# Substitutions in a minibinder against a Barnesiella immunity protein

The binder covers a mostly helical surface of the Immunity protein 30 domain-containing protein from Barnesiella, where aromatic and aliphatic side chains lie among charged groups and adjoining loops. It has 65 residues and meets this surface with two helices.

Target sequence: MNNELKKILSSDTDGLLTYEYIANHMGTCDDDMPALADNIIRVDLTGQITVSAALYLHATGPDKYKDIIDKLIAASLQKDREHKYIVDLLPGIWGEDYKSHVEELNRASDNFRRIYKRIYSNDII

Starting binder sequence: NERIKIYKKLIKIAKKQIKLFKKRAKRFKKEGKDSKEIKFLERLIKRFEKYIEELKEKIEEEEKQ

Co-folded model of the target and the binder:
């Protein structure tokens, strides 16, 4: 782990610096990606950066970063109780047409099921 | 050129992130959310816009070689 990375991990107070580091080093920071994701989870209190990082990693390499993306999504559910940010995960991870595939997605993904239920708990189907 | 292809892909992804942040900010404004969270989103948008400009500069540098 280089000195620039160590400074970011120790000085980042809300996840923005860590998220910015990921964006600036995409393709060259894969060995550090677990530590970067863990740092976002540690310092991001609201879930805004946690959700945004999950979406960014999914857009870049959905299979490559699958485990890290799943970890970030699960953490965002703990942080974002008012679902200010996790609403963006549904179209971002599972497609803009996710409502056409709810039964299939509910069976295939615990993360989808939990997010969908939280957001649409008042829509009894 | 492989480097140019990578930079163009990163620009496309960064533009998707900006679109997401703008949509989120628009939602928060309609819901009367705290201006602190809207200002944070505006800061994110500016940082990704700057990142896109840096990537465009890298493409121009590669095209001059």
């Amino acid at each position: 782990m280089n000195n620039e990375l160590k400074k970011i991990l120790s000085s980042d107070t809300d996840g923005l610096l860590t998220y910015e580091y990921i964006a600036n080093h995409m393709g060259t920071c894969d060995d550090d990606m677990p530590a970067l994701a863990d740092n976002i989870i540690r310092v991001d209190l609201t879930g805004q950066i946690t959700v945004s990082a999950a979406l960014y990693l999914h857009a870049t390499g959905p299979d490559k970063y699958k485990d890290i993306i799943d970890k970030l999504i699960a953490a965002s559910l703990q942080k974002d109780r008012e679902h200010k940010y996790i609403v963006d995960l549904l179209p971002g991870i599972w497609g803009e047409d996710y409502k056409s595939h709810v039964e299939e997605l509910n069976r295939a993904s615990d993360n989808f099921r939990r997010i969908y239920k939280r957001i649409y708990s008042n829509d009894i189907i | 050129n492989e480097r140019i292809k990578i930079y163009k892909k990163l620009i496309k992804i960064a533009k998707k992130q900006i679109k997401l942040f703008k949509k989120r900010a628009k939602r928060f404004k309609k819901e009367g959310k705290d201006s602190k969270e809207i200002k944070f989103l505006e800061r994110l948008i500016k940082r990704f816009e700057k990142y896109i400009e840096e990537l465009k500069e890298k493409i121009e540098e590669e095209e001059k070689q």

All structures and outcomes here are computed, and none is confirmed by experiment.

## Design 1

Within the binder, p.Phe21Val, p.Phe28Ser and p.Leu41Phe together decrease predicted affinity. In the starting design, Phe21 rests on target Tyr19 and Ser52, Phe28 on target Lys84 and Tyr85, and Leu41 on target Gln48. The variant cannot be placed reliably, so lost aromatic packing is only a possible cause. The starting design stays.

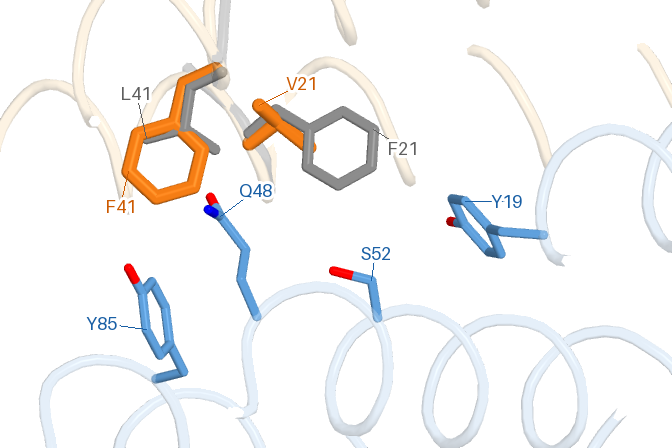
p.Phe21Val and p.Leu41Phe overlaid on the earlier pose, with old side chains gray, new ones orange, and target Tyr19, Gln48 and Ser52 blue. In every panel, a dashed line is a polar contact in that particular model; the description keeps to bonds found in a majority of the models.

## Design 2

Relative to the starting design, p.Phe40Arg with p.Tyr51Leu reduces predicted binding. Binder Phe40 originally covers target Asp14, Leu16, Gln48 and Ile49, while binder Tyr51 hydrogen-bonds to the backbone of target Ala23. No dependable complex emerges to separate the two effects, and the pair is dropped.

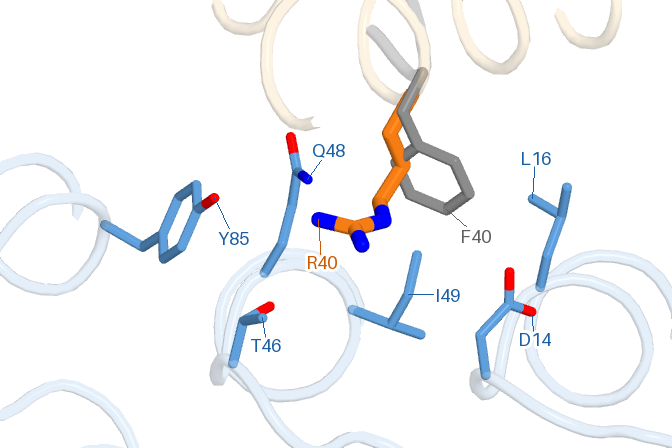
p.Phe40Arg overlaid on the earlier pose, near target Asp14, Leu16, Gln48 and Ile49.

## Design 3

On the binder's second helix, p.Phe40Asp and p.Phe48Lys weaken modelled binding. The new arrangement is uncertain, but Asp40 may repel target Asp14, and Lys48 puts a charge where a ring lay against target Tyr19, Ala23 and Tyr56. Neither is kept.

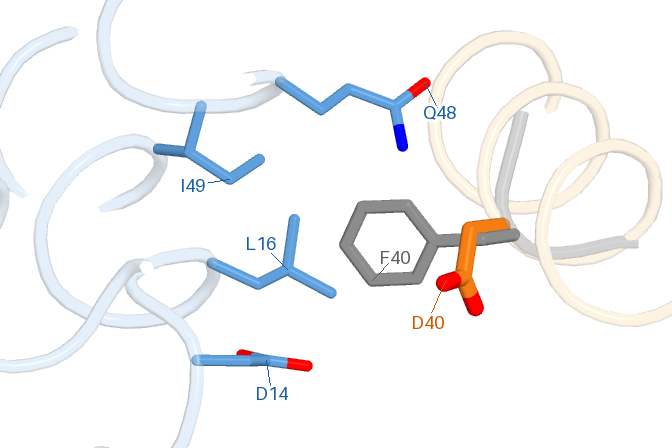
p.Phe40Asp overlaid on the earlier pose, beside target Asp14 and Leu16.

## Design 4

The p.Arg27Leu and p.Glu37Ser substitutions decrease the binder's computed affinity. They remove salt bridges from Arg27 to target Asp88 and from Glu37 to target Lys84. Those pairings may help orient the binder, which now lacks a trustworthy placement. The starting design remains.

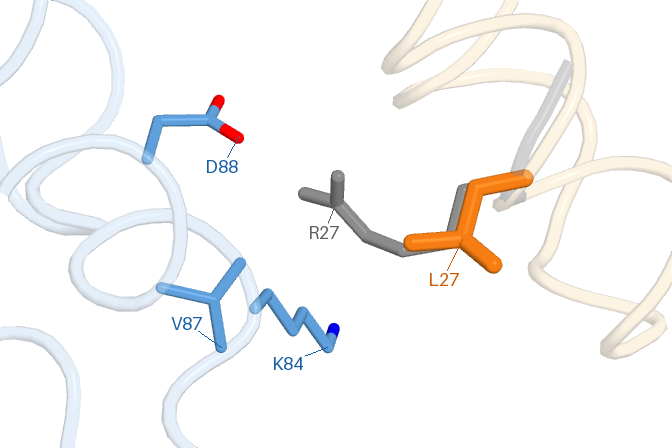
p.Arg27Leu overlaid on the earlier pose, near target Lys84 and Asp88.

## Design 5

What p.Leu10Pro with p.Glu37Lys does to predicted binding is reduce it. Proline may distort the first helix where Leu10 meets target Met26, and Lys37 would face the like charge of target Lys84. Without a reliable complex, both explanations are tentative. The pair is discarded.

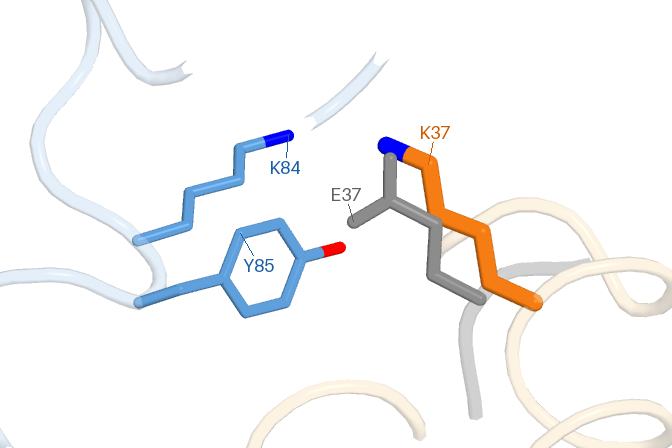
p.Glu37Lys with target Lys84 and Tyr85.

## Design 6

On the binder's first helix, p.Phe21His and p.Arg24Lys are predicted to weaken binding. Arg24 originally reaches target Ser52, Tyr85 and Asp88. Lysine keeps its charge but lacks its flat end group, and histidine is more polar than phenylalanine. Packing may suffer, though the binding geometry is unresolved. Neither carries forward.

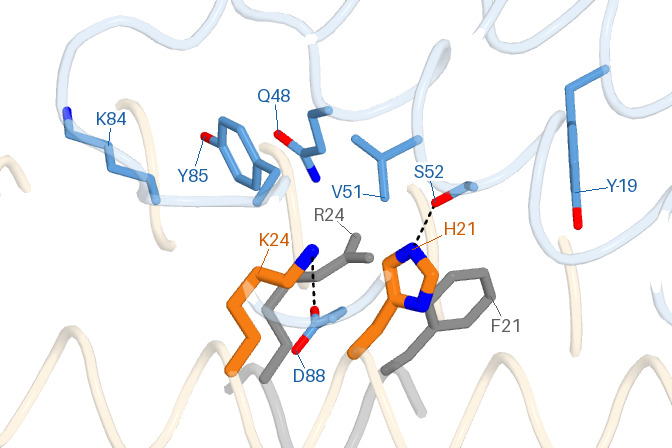
p.Arg24Lys and p.Phe21His with target Tyr19, Ser52, Tyr85 and Asp88.

## Design 7

Within the binder, p.Arg24Trp and p.Arg47Phe greatly increase predicted affinity. Trp24 lies against target Gln48, Val51 and Tyr85, replacing the salt bridge to target Asp88 with a hydrogen bond. Phe47 gives up a salt bridge to target Glu20 and spreads over target Glu20, Ala23 and Asn24.

Binder Lys23 now pairs with target Asp88, and binder Arg43 pairs with target Glu20 in this complex. The rings plausibly add buried surface while both acids still have partners, although their separate contributions are unknown. This becomes the best design so far.

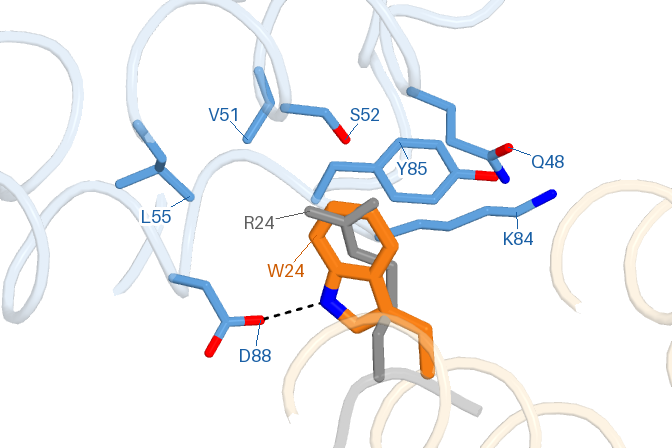
p.Arg24Trp among target Gln48, Val51, Tyr85 and Asp88.

## Design 8

Relative to design 7, p.Phe40Asn with p.Leu41His does essentially nothing to predicted binding. Asn40 trades the ring's packing for hydrogen bonds to target Asp14 and Gln48, and His41 also bonds to that glutamine. Polar contacts appear able to stand in for hydrophobic ones here. Design 7 is retained.

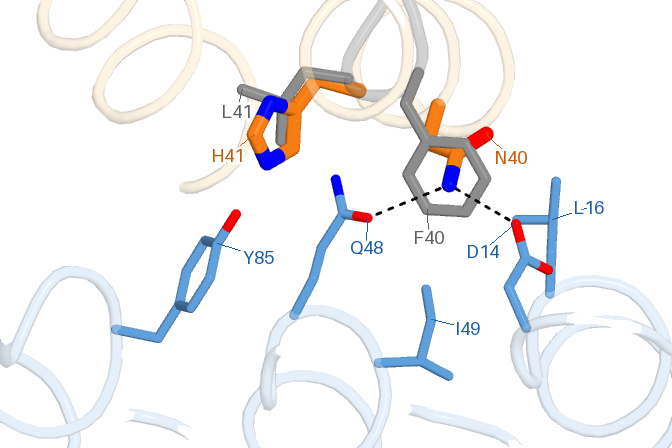
p.Phe40Asn and p.Leu41His with target Asp14, Leu16 and Gln48.

## Design 9

Replacing two charged binder residues, p.Arg27Gly and p.Glu37Ile sharply weaken modelled binding. Gly27 loses the hydrogen bond to the backbone of target Lys84, while Ile37 loses one to target Tyr85 and only grazes target Gln48. Glycine may also loosen the helix. Both are dropped.

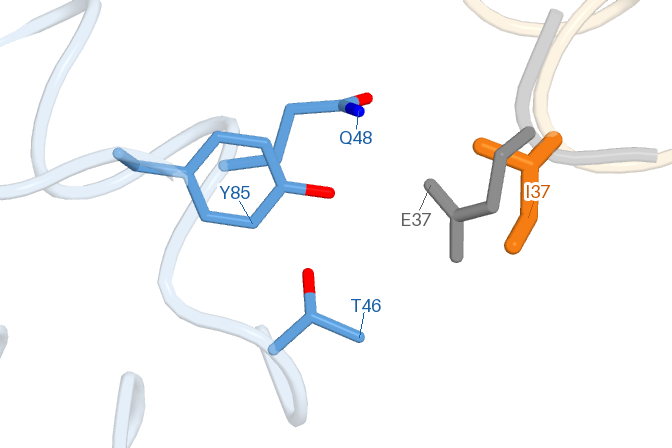
p.Glu37Ile near target Thr46, Gln48 and Tyr85.

## Design 10

The p.Gln17Arg and p.Phe47Arg substitutions greatly decrease computed affinity. Gln17 hydrogen-bonds to target Tyr19 and leans on target Tyr56, whereas Arg17 reaches target Gln48, Val51, Ser52 and Asp88. Arg47 pairs with target Glu20 but leaves target Ala23 and Asn24. The binder shifts, taking its Ile13 off target Tyr56 and Ala59, so the new salt bridges may come at the expense of fit. Design 7 stays.

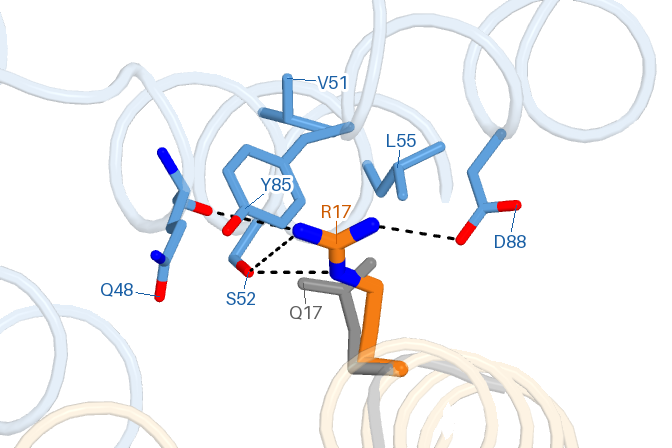
p.Gln17Arg with target Gln48, Ser52 and Asp88, the old binder superposed on the new pose.

## Design 11

Against the best design so far, p.Ile13Glu with p.Arg43Asn reduces predicted binding steeply. Glu13 still touches target Tyr56, Ala59 and Thr60, but partly burying a carboxylate there is probably costly. Asn43 loses both the packing against target Leu16 and the salt bridge to target Glu20. Neither is kept.

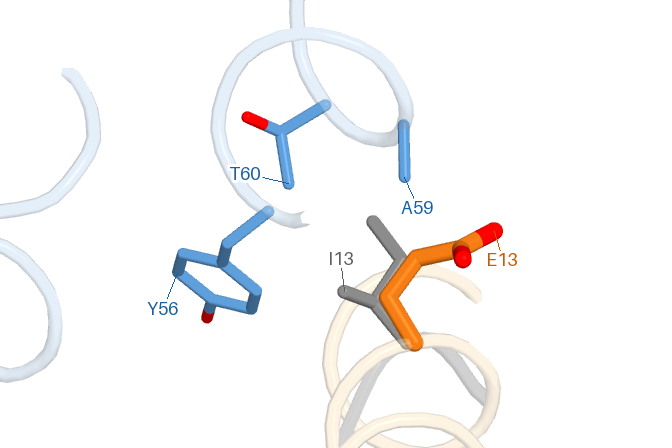
p.Ile13Glu against target Tyr56, Ala59 and Thr60.

## Design 12

On the binder's first helix, p.Gln17Asp and p.Phe28Gly greatly weaken expected binding. The shorter Asp17 keeps the hydrogen bond to target Tyr19 but no longer reaches target Tyr56. Gly28 has no side chain to cover target Lys84 and Tyr85. Lost packing and a less stable helix could both contribute. Design 7 remains.

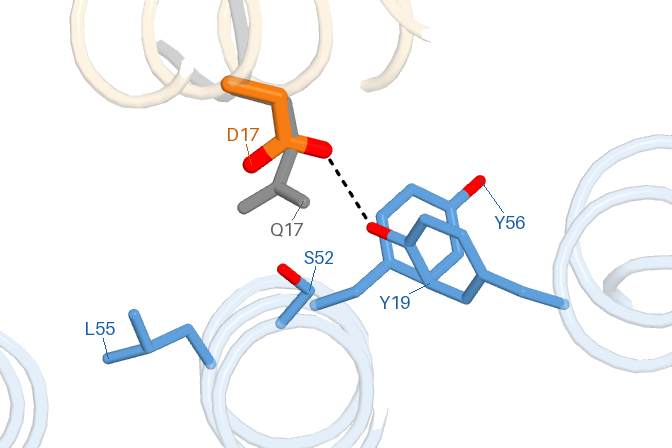
p.Gln17Asp beside target Tyr19 and Tyr56.

## Design 13

Within the binder, p.Arg3Asn, p.Trp24Arg and p.Phe47Arg strongly decrease predicted affinity. Position 3 makes no lasting target contact in either form. The restored arginines regain salt bridges to target Asp88 and Glu20 but give up ring packing against target Val51, Ala23 and Asn24. This reversal supports the value of the aromatic pair, which is retained.

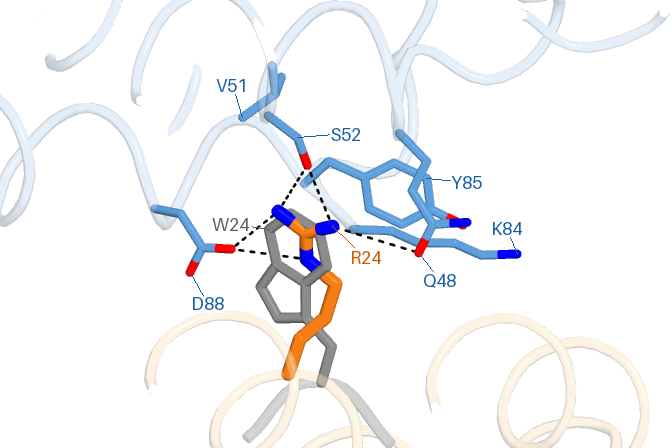
p.Trp24Arg among target Gln48, Val51, Ser52, Tyr85 and Asp88.

## Design 14

The predicted effect of p.Arg43Val with p.Phe48Tyr, relative to design 7, is reduced binding. Tyr48 adds a hydrogen bond to target Tyr19 and exchanges contact with target Ala23 for target Tyr56. Val43 merely brushes target Leu16 and cannot pair with target Glu20, a loss that may outweigh anything the hydroxyl adds. The pair is set aside.

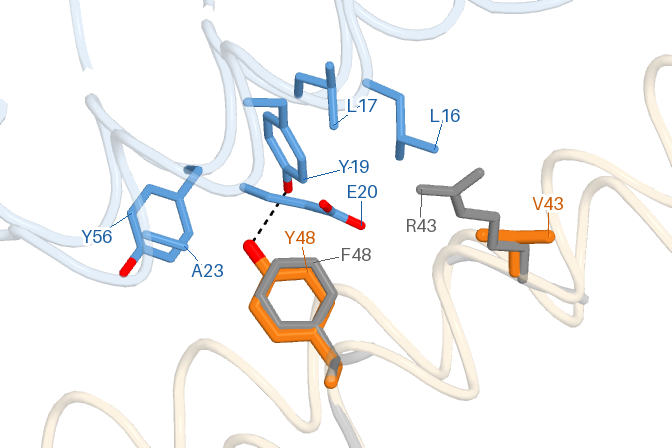
p.Phe48Tyr and p.Arg43Val with target Leu16, Tyr19, Glu20 and Tyr56.

## Design 15

Three aromatic substitutions in the binder, p.Leu20Phe, p.Phe28Trp and p.Glu37Phe, severely weaken modelled binding. The original residues contact target Lys84, Tyr85 and Asp88 between them, and larger rings might crowd that region. The complex is too uncertain to show a cause. Design 7 stays.

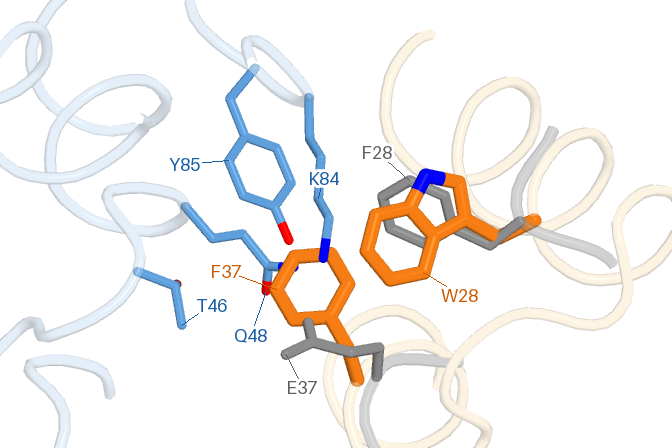
p.Glu37Phe and p.Phe28Trp overlaid on the earlier pose, near target Gln48, Lys84 and Tyr85.

## Design 16

Together, p.Lys9Leu, p.Ile13Val and p.Phe40Arg increase the binder's predicted affinity. Leu9 loses a hydrogen bond to the backbone of target Thr60, and Val13 preserves contact with target Tyr56, Ala59 and Thr60. Arg40 still lies along target Leu16 and Ile49, adding a salt bridge to target Asp14 and a hydrogen bond to target Gln48. Binder Phe48 also regains target Tyr56.

Arginine's aliphatic stem and charged tip seem suited to this mixed patch, but no single substitution can take the credit. Its presence in design 2 suggests that the loss there comes from replacing binder Tyr51 or from the different background. All three carry forward.

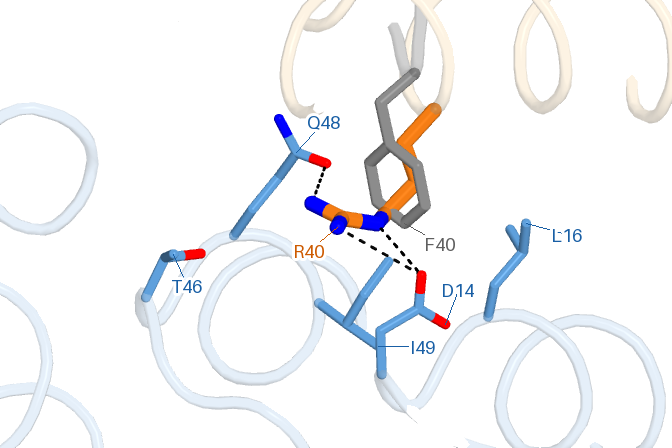
p.Phe40Arg with target Asp14, Leu16, Gln48 and Ile49.

## What the predictions favor

The best design overall is design 16, predicted to bind far better than the start. It carries p.Lys9Leu, p.Ile13Val, p.Arg24Trp, p.Phe40Arg and p.Arg47Phe.

Final binder sequence: NERIKIYKLLIKVAKKQIKLFKKWAKRFKKEGKDSKEIKRLERLIKFFEKYIEELKEKIEEEEKQ

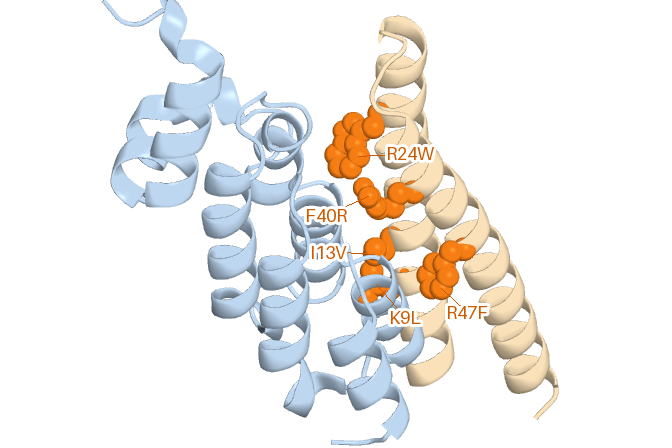
The final complex, with the target pale blue, the binder pale orange, and side chains that differ from the start as orange spheres.

Because the substitutions come in groups, preferences at single positions are inferences. The predictions most clearly favor an aromatic pair on the binder: Trp24 against target Val51 and Tyr85, and Phe47 across target Glu20, Ala23 and Asn24. Neighboring binder residues Lys23 and Arg43 supply the charges for target Asp88 and Glu20.

Around these, the favored binder keeps rings at 21, 28, 48 and 51, aliphatic side chains at 10, 13 and 20, and glutamine at 17 to span target Tyr19 and Tyr56. Its Arg27 and Glu37 hydrogen-bond to the target loop holding Lys84 and Tyr85. Binder position 40 is more permissive, accommodating phenylalanine, asparagine or arginine in suitable combinations.

The predictions disfavor combinations that put proline or glycine in the binder's helices, bring charge to positions 13, 17 or 48, shorten Arg43, or add bulky rings around target Lys84 and Tyr85.